# Fitting a nanobody to a polymerase beta nucleotidyltransferase domain

How can one small protein cover a greasy patch while also satisfying the charges around it? On this bacterial polymerase beta nucleotidyltransferase domain-containing protein, the site mixes tryptophan, methionine and other nonpolar side chains with acidic and basic ones, spread over helices, strands and loops. Nonpolar surface favors burial, but covering a charge without giving it a partner is costly. Every structure and binding outcome here is computed, and none is measured.

Target sequence: MQKKNKKLRLANNALRSIVDRIREGYFPEKIILFGSLSTGKINASSDIDIMVIKKTTKNPWDRMKDIDCFVDHEFPVDFLVYTPSEIKNRIEDGDVFVKDILEHGKIVYEK

Starting nanobody: QVQLQESGGGLVQAGGSLRLSCAASGNISSIRAMGWYRQAPGKEREFVAAIYRNGSTDYADSVKGRFTISRDNAKNTVYLQMNSLKPEDTAVYYCASMPPSYWGQGTQVTVSS

The two are predicted to dock like this:
């Protein structure tokens, strides 16, 4: 019980810091938290999972490289970086993973 | 601190298929993404496909519907299934991992008409 509460507090502190760095250095349109931290099902190996919506012409790999430069690697974090049009296209194509994030994820920053 | 070993390249006729493999070793626990780039003679290296730790995938427009990236976590290996190959797909294919960026030595894929 106490270990889960401490883990959650540390994860929320890390999330706030990561969101602030991305806002200030990358200038995204929206940041959405998903996965175990979003649902509260935290365990010892839990990661912070975020989807970043960013207007850009860069390919997905280069977006990941760009965003990696703005984050601290002390807490495990996974990123997905999509453009607004890519989100629309994935929804239209029936991408249940992206749809679930948009429906059940927690918006932690929106321009 | 990550080593990447590609295999599976070769010569194939247009319309054919190849499967590339990339085995990762070393400090692999920190890898958030693995993927493929390619470089044709006289051209810049271009993105082909990526697979992320959470299982999501991305593809260049030029290969969507023809190429499939996948991962076998037990073998720490990423695959690129290349179907309906075209002469324009001829290139050296490089496996990559991040962060930080590590690159394999590349494997030649040649598609004859």
């Amino acid at each position: 019980m106490q270990k889960k509460n401490k883990k959650l507090r540390l994860a929320n502190n890390a999330l706030r810091s990561i969101v602030d760095r991305i806002r200030e250095g990358y200038f995204p349109e929206k940041i959405i938290l998903f996965g175990s931290l979003s649902t509260g099902k935290i365990n010892a190996s839990s990661d912070i999972d975020i989807m970043v919506i960013k207007k850009t012409t860069k390919n997905p790999w280069d977006r990941m490289k760009d965003i990696d430069c703005f984050v601290d690697h002390e807490f495990p974090v996974d990123f997905l970086v999509y453009t607004p049009s890519e989100i629309k296209n994935r929804i239209e194509d029936g991408d249940v993973f992206v749809k679930d994030i948009l429906e059940h994820g927690k918006i932690v920053y929106e321009k | 601190q990550v080593q990447l070993q590609e295999s599976g390249g070769g010569l194939v006729q247009a319309g054919g298929s190849l499967r590339l493999s990339c085995a990762a070793s070393g400090n692999i626990s920190s890898i958030r993404a693995m993927g493929w780039y390619r470089q044709a003679p006289g051209k810049e290296r271009e993105f082909v496909a990526a697979i992320y730790r959470n299982g999501s995938t991305d593809y260049a427009d030029s290969v969507k519907g023809r190429f499939t990236i996948s991962r076998d976590n037990a073998k720490n290996t990423v695959y690129l299934q290349m179907n309906s190959l075209k002469p324009e797909d001829t290139a050296v294919y490089y496996c990559a991992s991040m962060p930080p960026s590590y690159w394999g030595q590349g494997t030649q894929v040649t598609v004859s008409s």

Numbering runs sequentially along each chain and follows no antibody scheme. Target residues are labelled as such, and all others belong to the nanobody. Each variant is built on and compared with the current lead, the best design so far.

In the starting model, A33, Y37, F47, A50, A96 and M98 surround target W61. Y52 lies against target M64 and L80. R32 forms a salt bridge with target D68, R53 with target D47 and D78, and D58 with target R90.

## The loops around the target's tryptophan

A33G+S101G leaves predicted binding essentially unchanged, and the starting design remains the current lead. In CDR1, glycine gives up alanine's contact with target W61, while in CDR3 it loses serine's glancing touch on target K65. M98 also leaves that lysine. Meanwhile P99 reaches target M64, P100 reaches target W61, and R32 hydrogen-bonds to the backbone of target V77, so gains may offset losses.

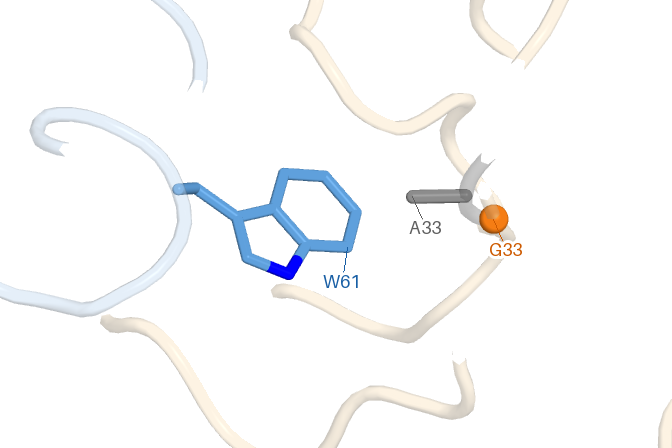
A33G beside target W61, with the old side chain gray, the new one orange and target residues blue. Dashes in these pictures mark polar contacts in a single prediction; the text goes by what most predictions agree on, which may be fewer bonds.

With D58L, in CDR2, predicted binding is reduced. The aspartate rests against target P60 and pairs with target R90, whereas the leucine variant has no reliable modelled placement. Leucine is similar in size but uncharged, which points to the missing salt bridge.

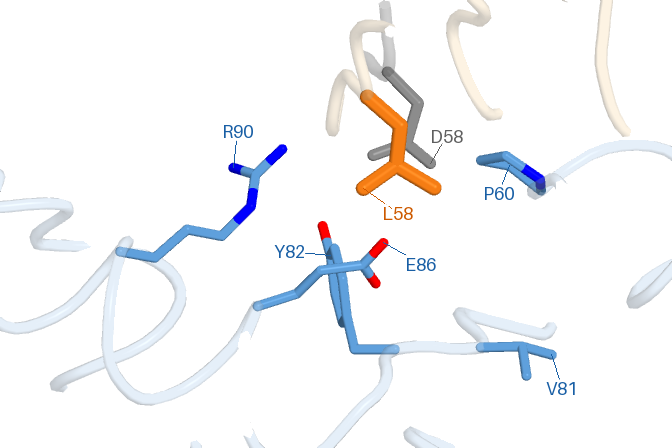
D58L with target P60, Y82, E86 and R90.

A50H weakens the modelled interaction. This CDR2 alanine sits directly against target W61, and with histidine there the complex becomes uncertain. A larger, polar ring probably does not fit the space a methyl group fills.

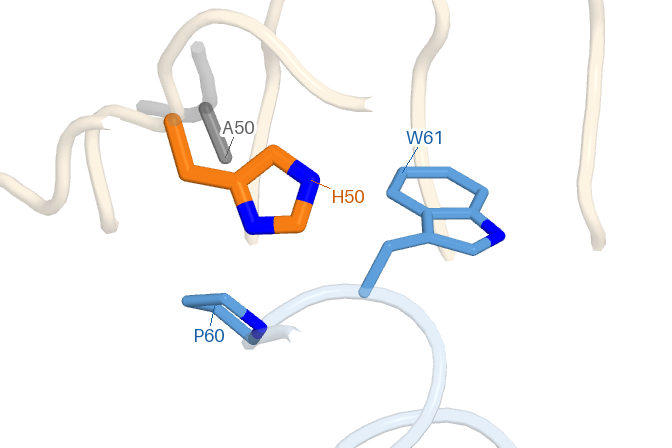
A50H next to target P60 and W61.

Predicted binding also falls with Y52M+P99R. In CDR2, Y52 covers target M64 and L80, while P99 in CDR3 only grazes target D68 and H73. The variant yields no dependable arrangement to inspect. Losing either the broad aromatic face or proline's backbone restraint could be responsible.

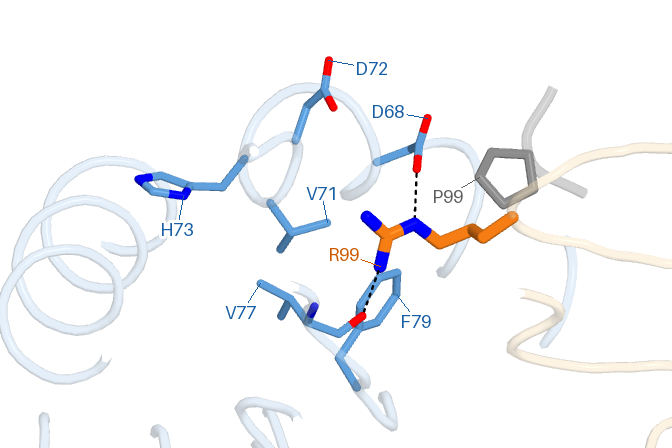
P99R among target D68, D72, H73 and F79.

S101W gives a weaker modelled interaction. Serine only brushes target K65, and the tryptophan variant cannot be placed with confidence. A bulky ring may crowd this edge of the interface.

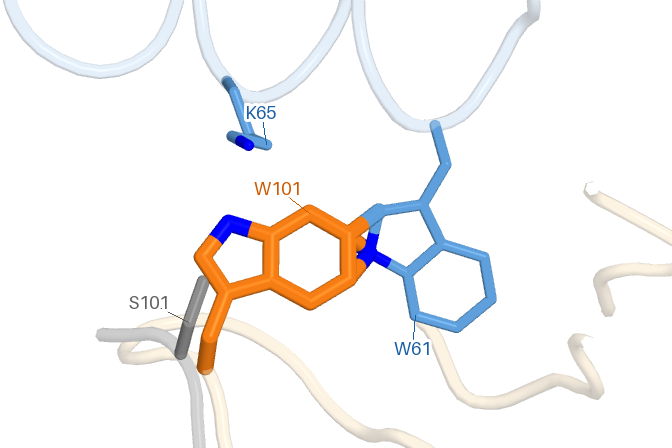
S101W near target W61 and K65.

M98L+S101D improves predicted binding and becomes the current lead. L98 keeps methionine's contacts with target W61, M64 and K65. D101 now lies against target K65, forms a salt bridge with it and hydrogen-bonds to target W61. Elsewhere, Y37 gains a hydrogen bond to target N59, and N54 loses contact with target L80. A carboxylate suits both a lysine and an indole NH, although this variant alone cannot divide the credit between the swaps.

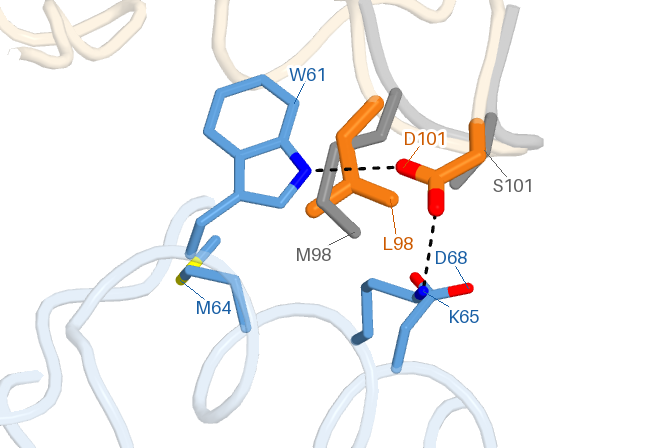
M98L+S101D with target W61, M64, K65 and D68.

## The arginines facing the target's acidic residues

R53L+A96D sharply reduces predicted binding, and no trustworthy complex emerges. R53 in CDR2 loses the charge that pairs with target D47 and D78, while a charge replaces the CDR3 alanine touching target W61. Either change could be damaging.

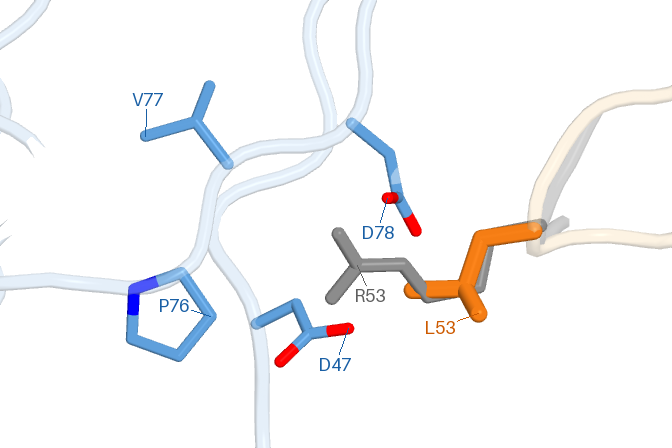
R53L with target D47, P76, V77 and D78.

R53L alone also makes the modelled interaction much weaker. Again the placement is uncertain. Leucine cannot pair with the two target aspartates, which likely explains the drop. Since this swap is enough by itself, the effect of A96D remains unknown.

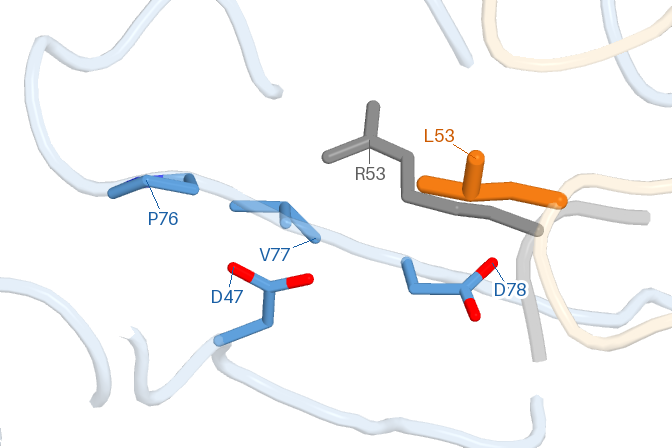
R53L as a single swap, facing target D47 and D78.

Under R32G, predicted binding drops steeply. This CDR1 arginine pairs with target D68 and lies against target F79. Glycine removes both charge and contact surface, and may loosen the loop too. The resulting model is too uncertain to separate these effects.

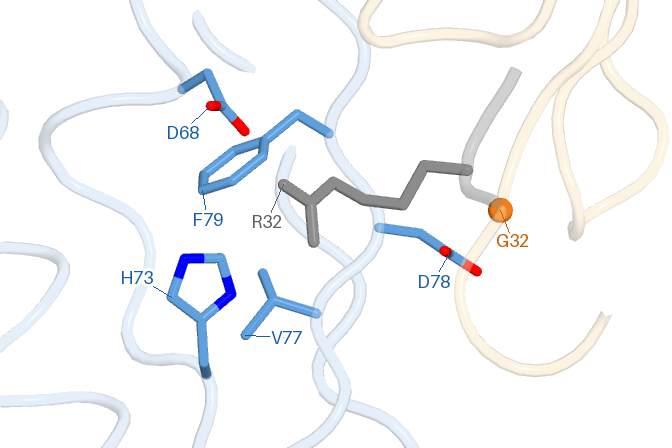
R32G near target D68, H73 and F79.

## CDR3 and its neighbours along the helix

L98I reduces predicted binding. Isoleucine touches the same target residues as leucine, W61, M64 and K65, but D101 loses its hydrogen bond to target W61. Branching closer to the backbone may nudge CDR3 out of position.

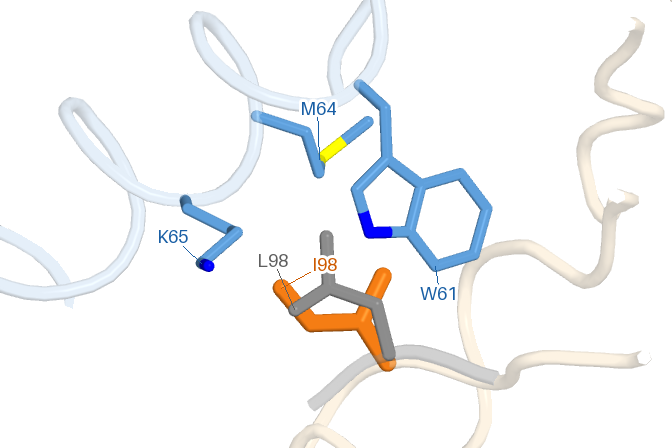
L98I against target W61, M64 and K65.

For T57Y+L98M, the modelled interaction is about the same, and neither swap is kept. Position 57 in CDR2 hydrogen-bonds to target R90 through its backbone, which tyrosine does just as threonine does. Methionine preserves leucine's contacts with target W61, M64 and K65.

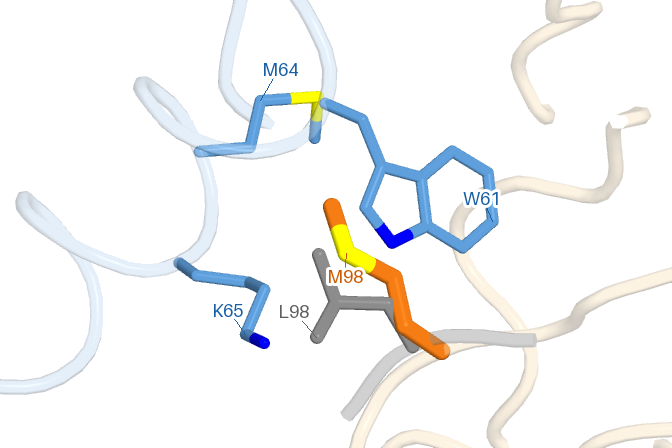
L98M with target W61, M64 and K65.

The modelled interaction gets weaker with R32M. Methionine keeps the contact with target F79 and adds target M64, but it cannot pair with target D68. R53 also loses its salt bridge to target D47. Together with R32G, this suggests that a long side chain helps the nanobody stay in place, while the positive charge adds something nonpolar contact cannot replace.

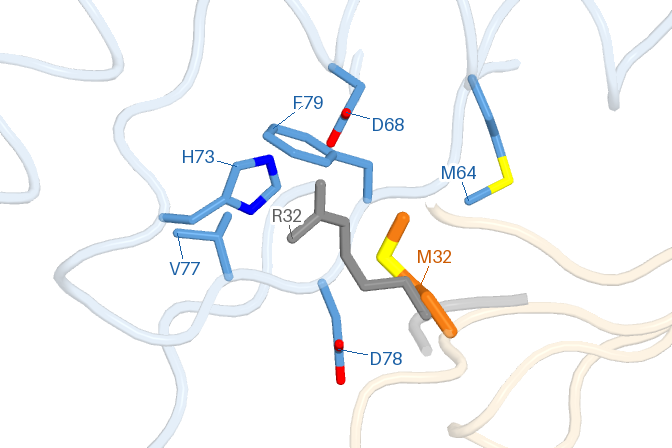
R32M among target M64, D68 and F79.

A96L strengthens the modelled interaction and is carried forward into the current lead. Both alanine and leucine touch target W61, so no new partner explains the gain. The larger nonpolar side chain plausibly fills the space beside the indole more completely.

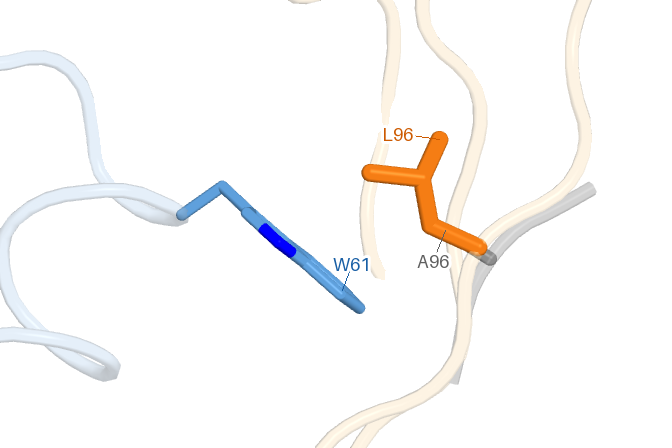
A96L beside target W61.

## CDR2 along the strands, and the core beside it

With S56G, predicted binding is improved, and this variant becomes the current lead. Serine rests against target F97, whereas glycine only skims target L80 and F97. The gains appear nearby: R53 hydrogen-bonds to the backbone of target V77, and N54 contacts target D78 and hydrogen-bonds to the backbone of target F79. Glycine's small size and flexibility may let CDR2 settle against the strand.

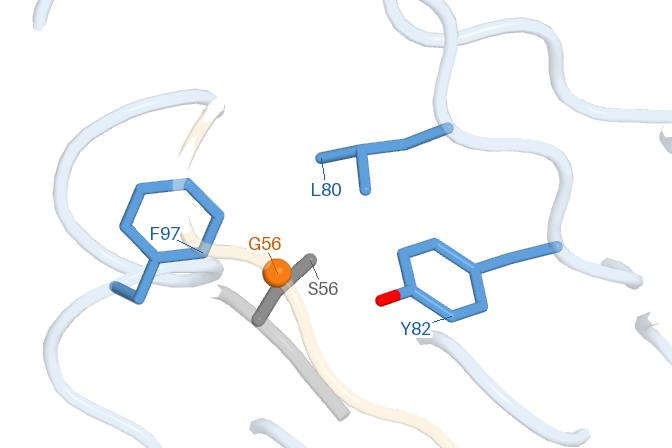
S56G near target L80, Y82 and F97.

L98M on its own leaves predicted binding about where it is, so leucine stays. Contacts with target W61, M64 and K65 persist. Because the two side chains look interchangeable here, S101D probably supplied most of the earlier gain from M98L+S101D.

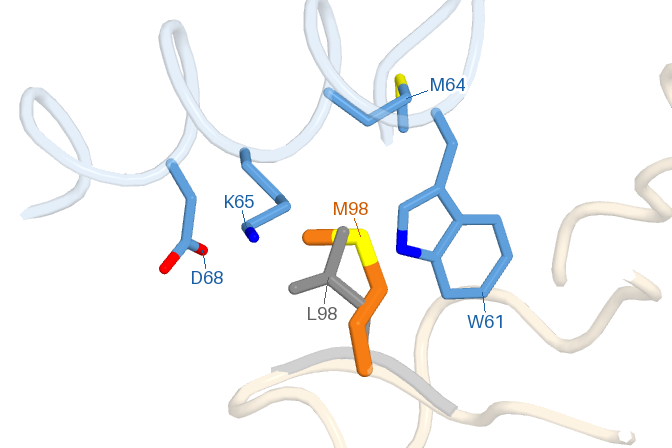
L98M with target W61, M64, K65 and D68.

G35Y+D58Y greatly weakens the modelled interaction. The nanobody adopts a different pose. Position 35 in CDR1, which as glycine just grazes target W61, now contacts and hydrogen-bonds to target D95. Position 58 leaves target P60, Y82 and R90 for target V96, F97 and D100. Crowding near the tryptophan, the lost salt bridge or both could drive the move.

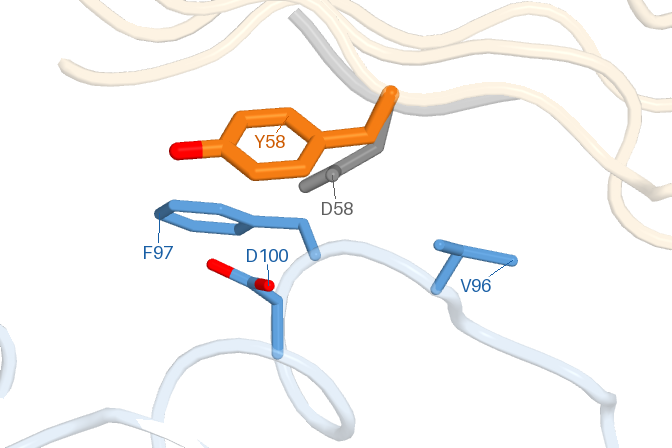
D58Y with target V96, F97 and D100, the old binder laid onto the new pose.

Predicted binding is reduced by G55Q+L96E. In CDR2, Q55 makes only the faint contact with target F97 that glycine does. E96 still touches target W61 and even hydrogen-bonds to it, but Y37 loses both its contact with that ring and its hydrogen bond to target N59. Burying a carboxylate may cost more than the new bond returns, though a role for G55Q cannot be excluded.

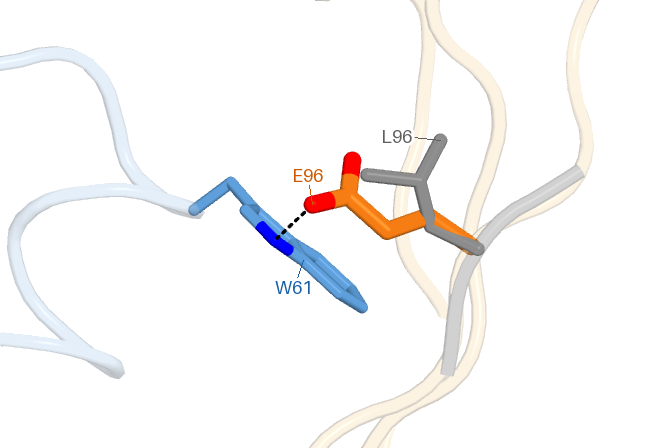
L96E beside target W61.

N54Y makes the modelled interaction weaker. Tyrosine retains contacts with target D78 and L80 and reaches target F97, but asparagine's hydrogen bond to the backbone of target F79 disappears. A short amide seems to suit this strand better than extra aromatic surface.

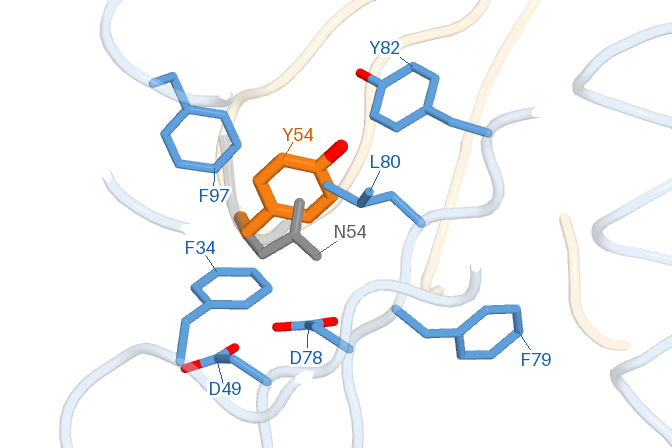
N54Y among target D78, F79, L80, Y82 and F97.

D58L, now made on the current lead, reduces predicted binding by a large margin. Leucine still touches target P60 and Y82 and reaches target E86, and the T57 backbone gains a hydrogen bond to target Y82. However, the salt bridge to target R90 is gone, as are the bonds from R53 and N54 to the target backbone. The aspartate appears to help align the whole CDR2 loop.

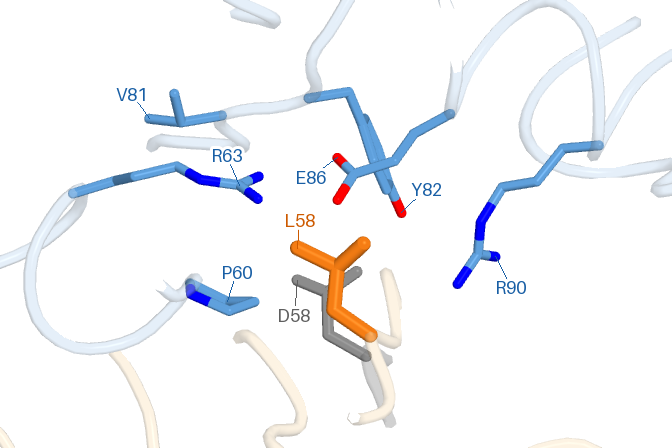
D58L with target P60, R63, Y82, E86 and R90.

## The assembled interface

The best design carries S56G+A96L+M98L+S101D. Its predicted binding is much improved over the start, and its interface is modelled with confidence.

Final nanobody: QVQLQESGGGLVQAGGSLRLSCAASGNISSIRAMGWYRQAPGKEREFVAAIYRNGGTDYADSVKGRFTISRDNAKNTVYLQMNSLKPEDTAVYYCLSLPPDYWGQGTQVTVSS

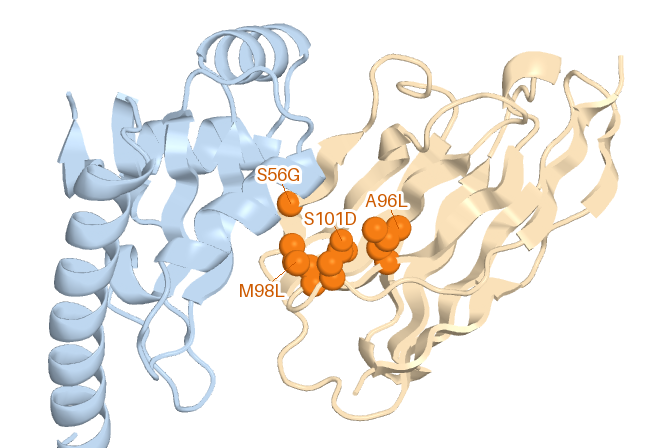
The final complex, with the target pale blue, the nanobody pale orange and side chains that differ from the start as orange spheres.

The predictions favor a snug, largely nonpolar cradle for target W61, built from A33, Y37, F47, A50, L96 and L98. They favor a small residue at 50, leucine over alanine at 96, and leucine or methionine over isoleucine at 98. Y52 covers the neighbouring target M64 and L80, although it is never changed alone.

Around this core, they favor complementary charges: R32 for target D68, R53 for target D47 and D78, D58 for target R90, and D101 for target K65 and the indole of target W61. Along the strand, asparagine at 54 and glycine at 56 go with hydrogen bonds to the target backbone, while position 57 appears more tolerant.

The predictions argue against trading salt bridges for nonpolar contact and against large rings at 50, 54 or 101. More tentatively, because these swaps come only in pairs, they also discourage bulk at 35 and a negative charge at 96.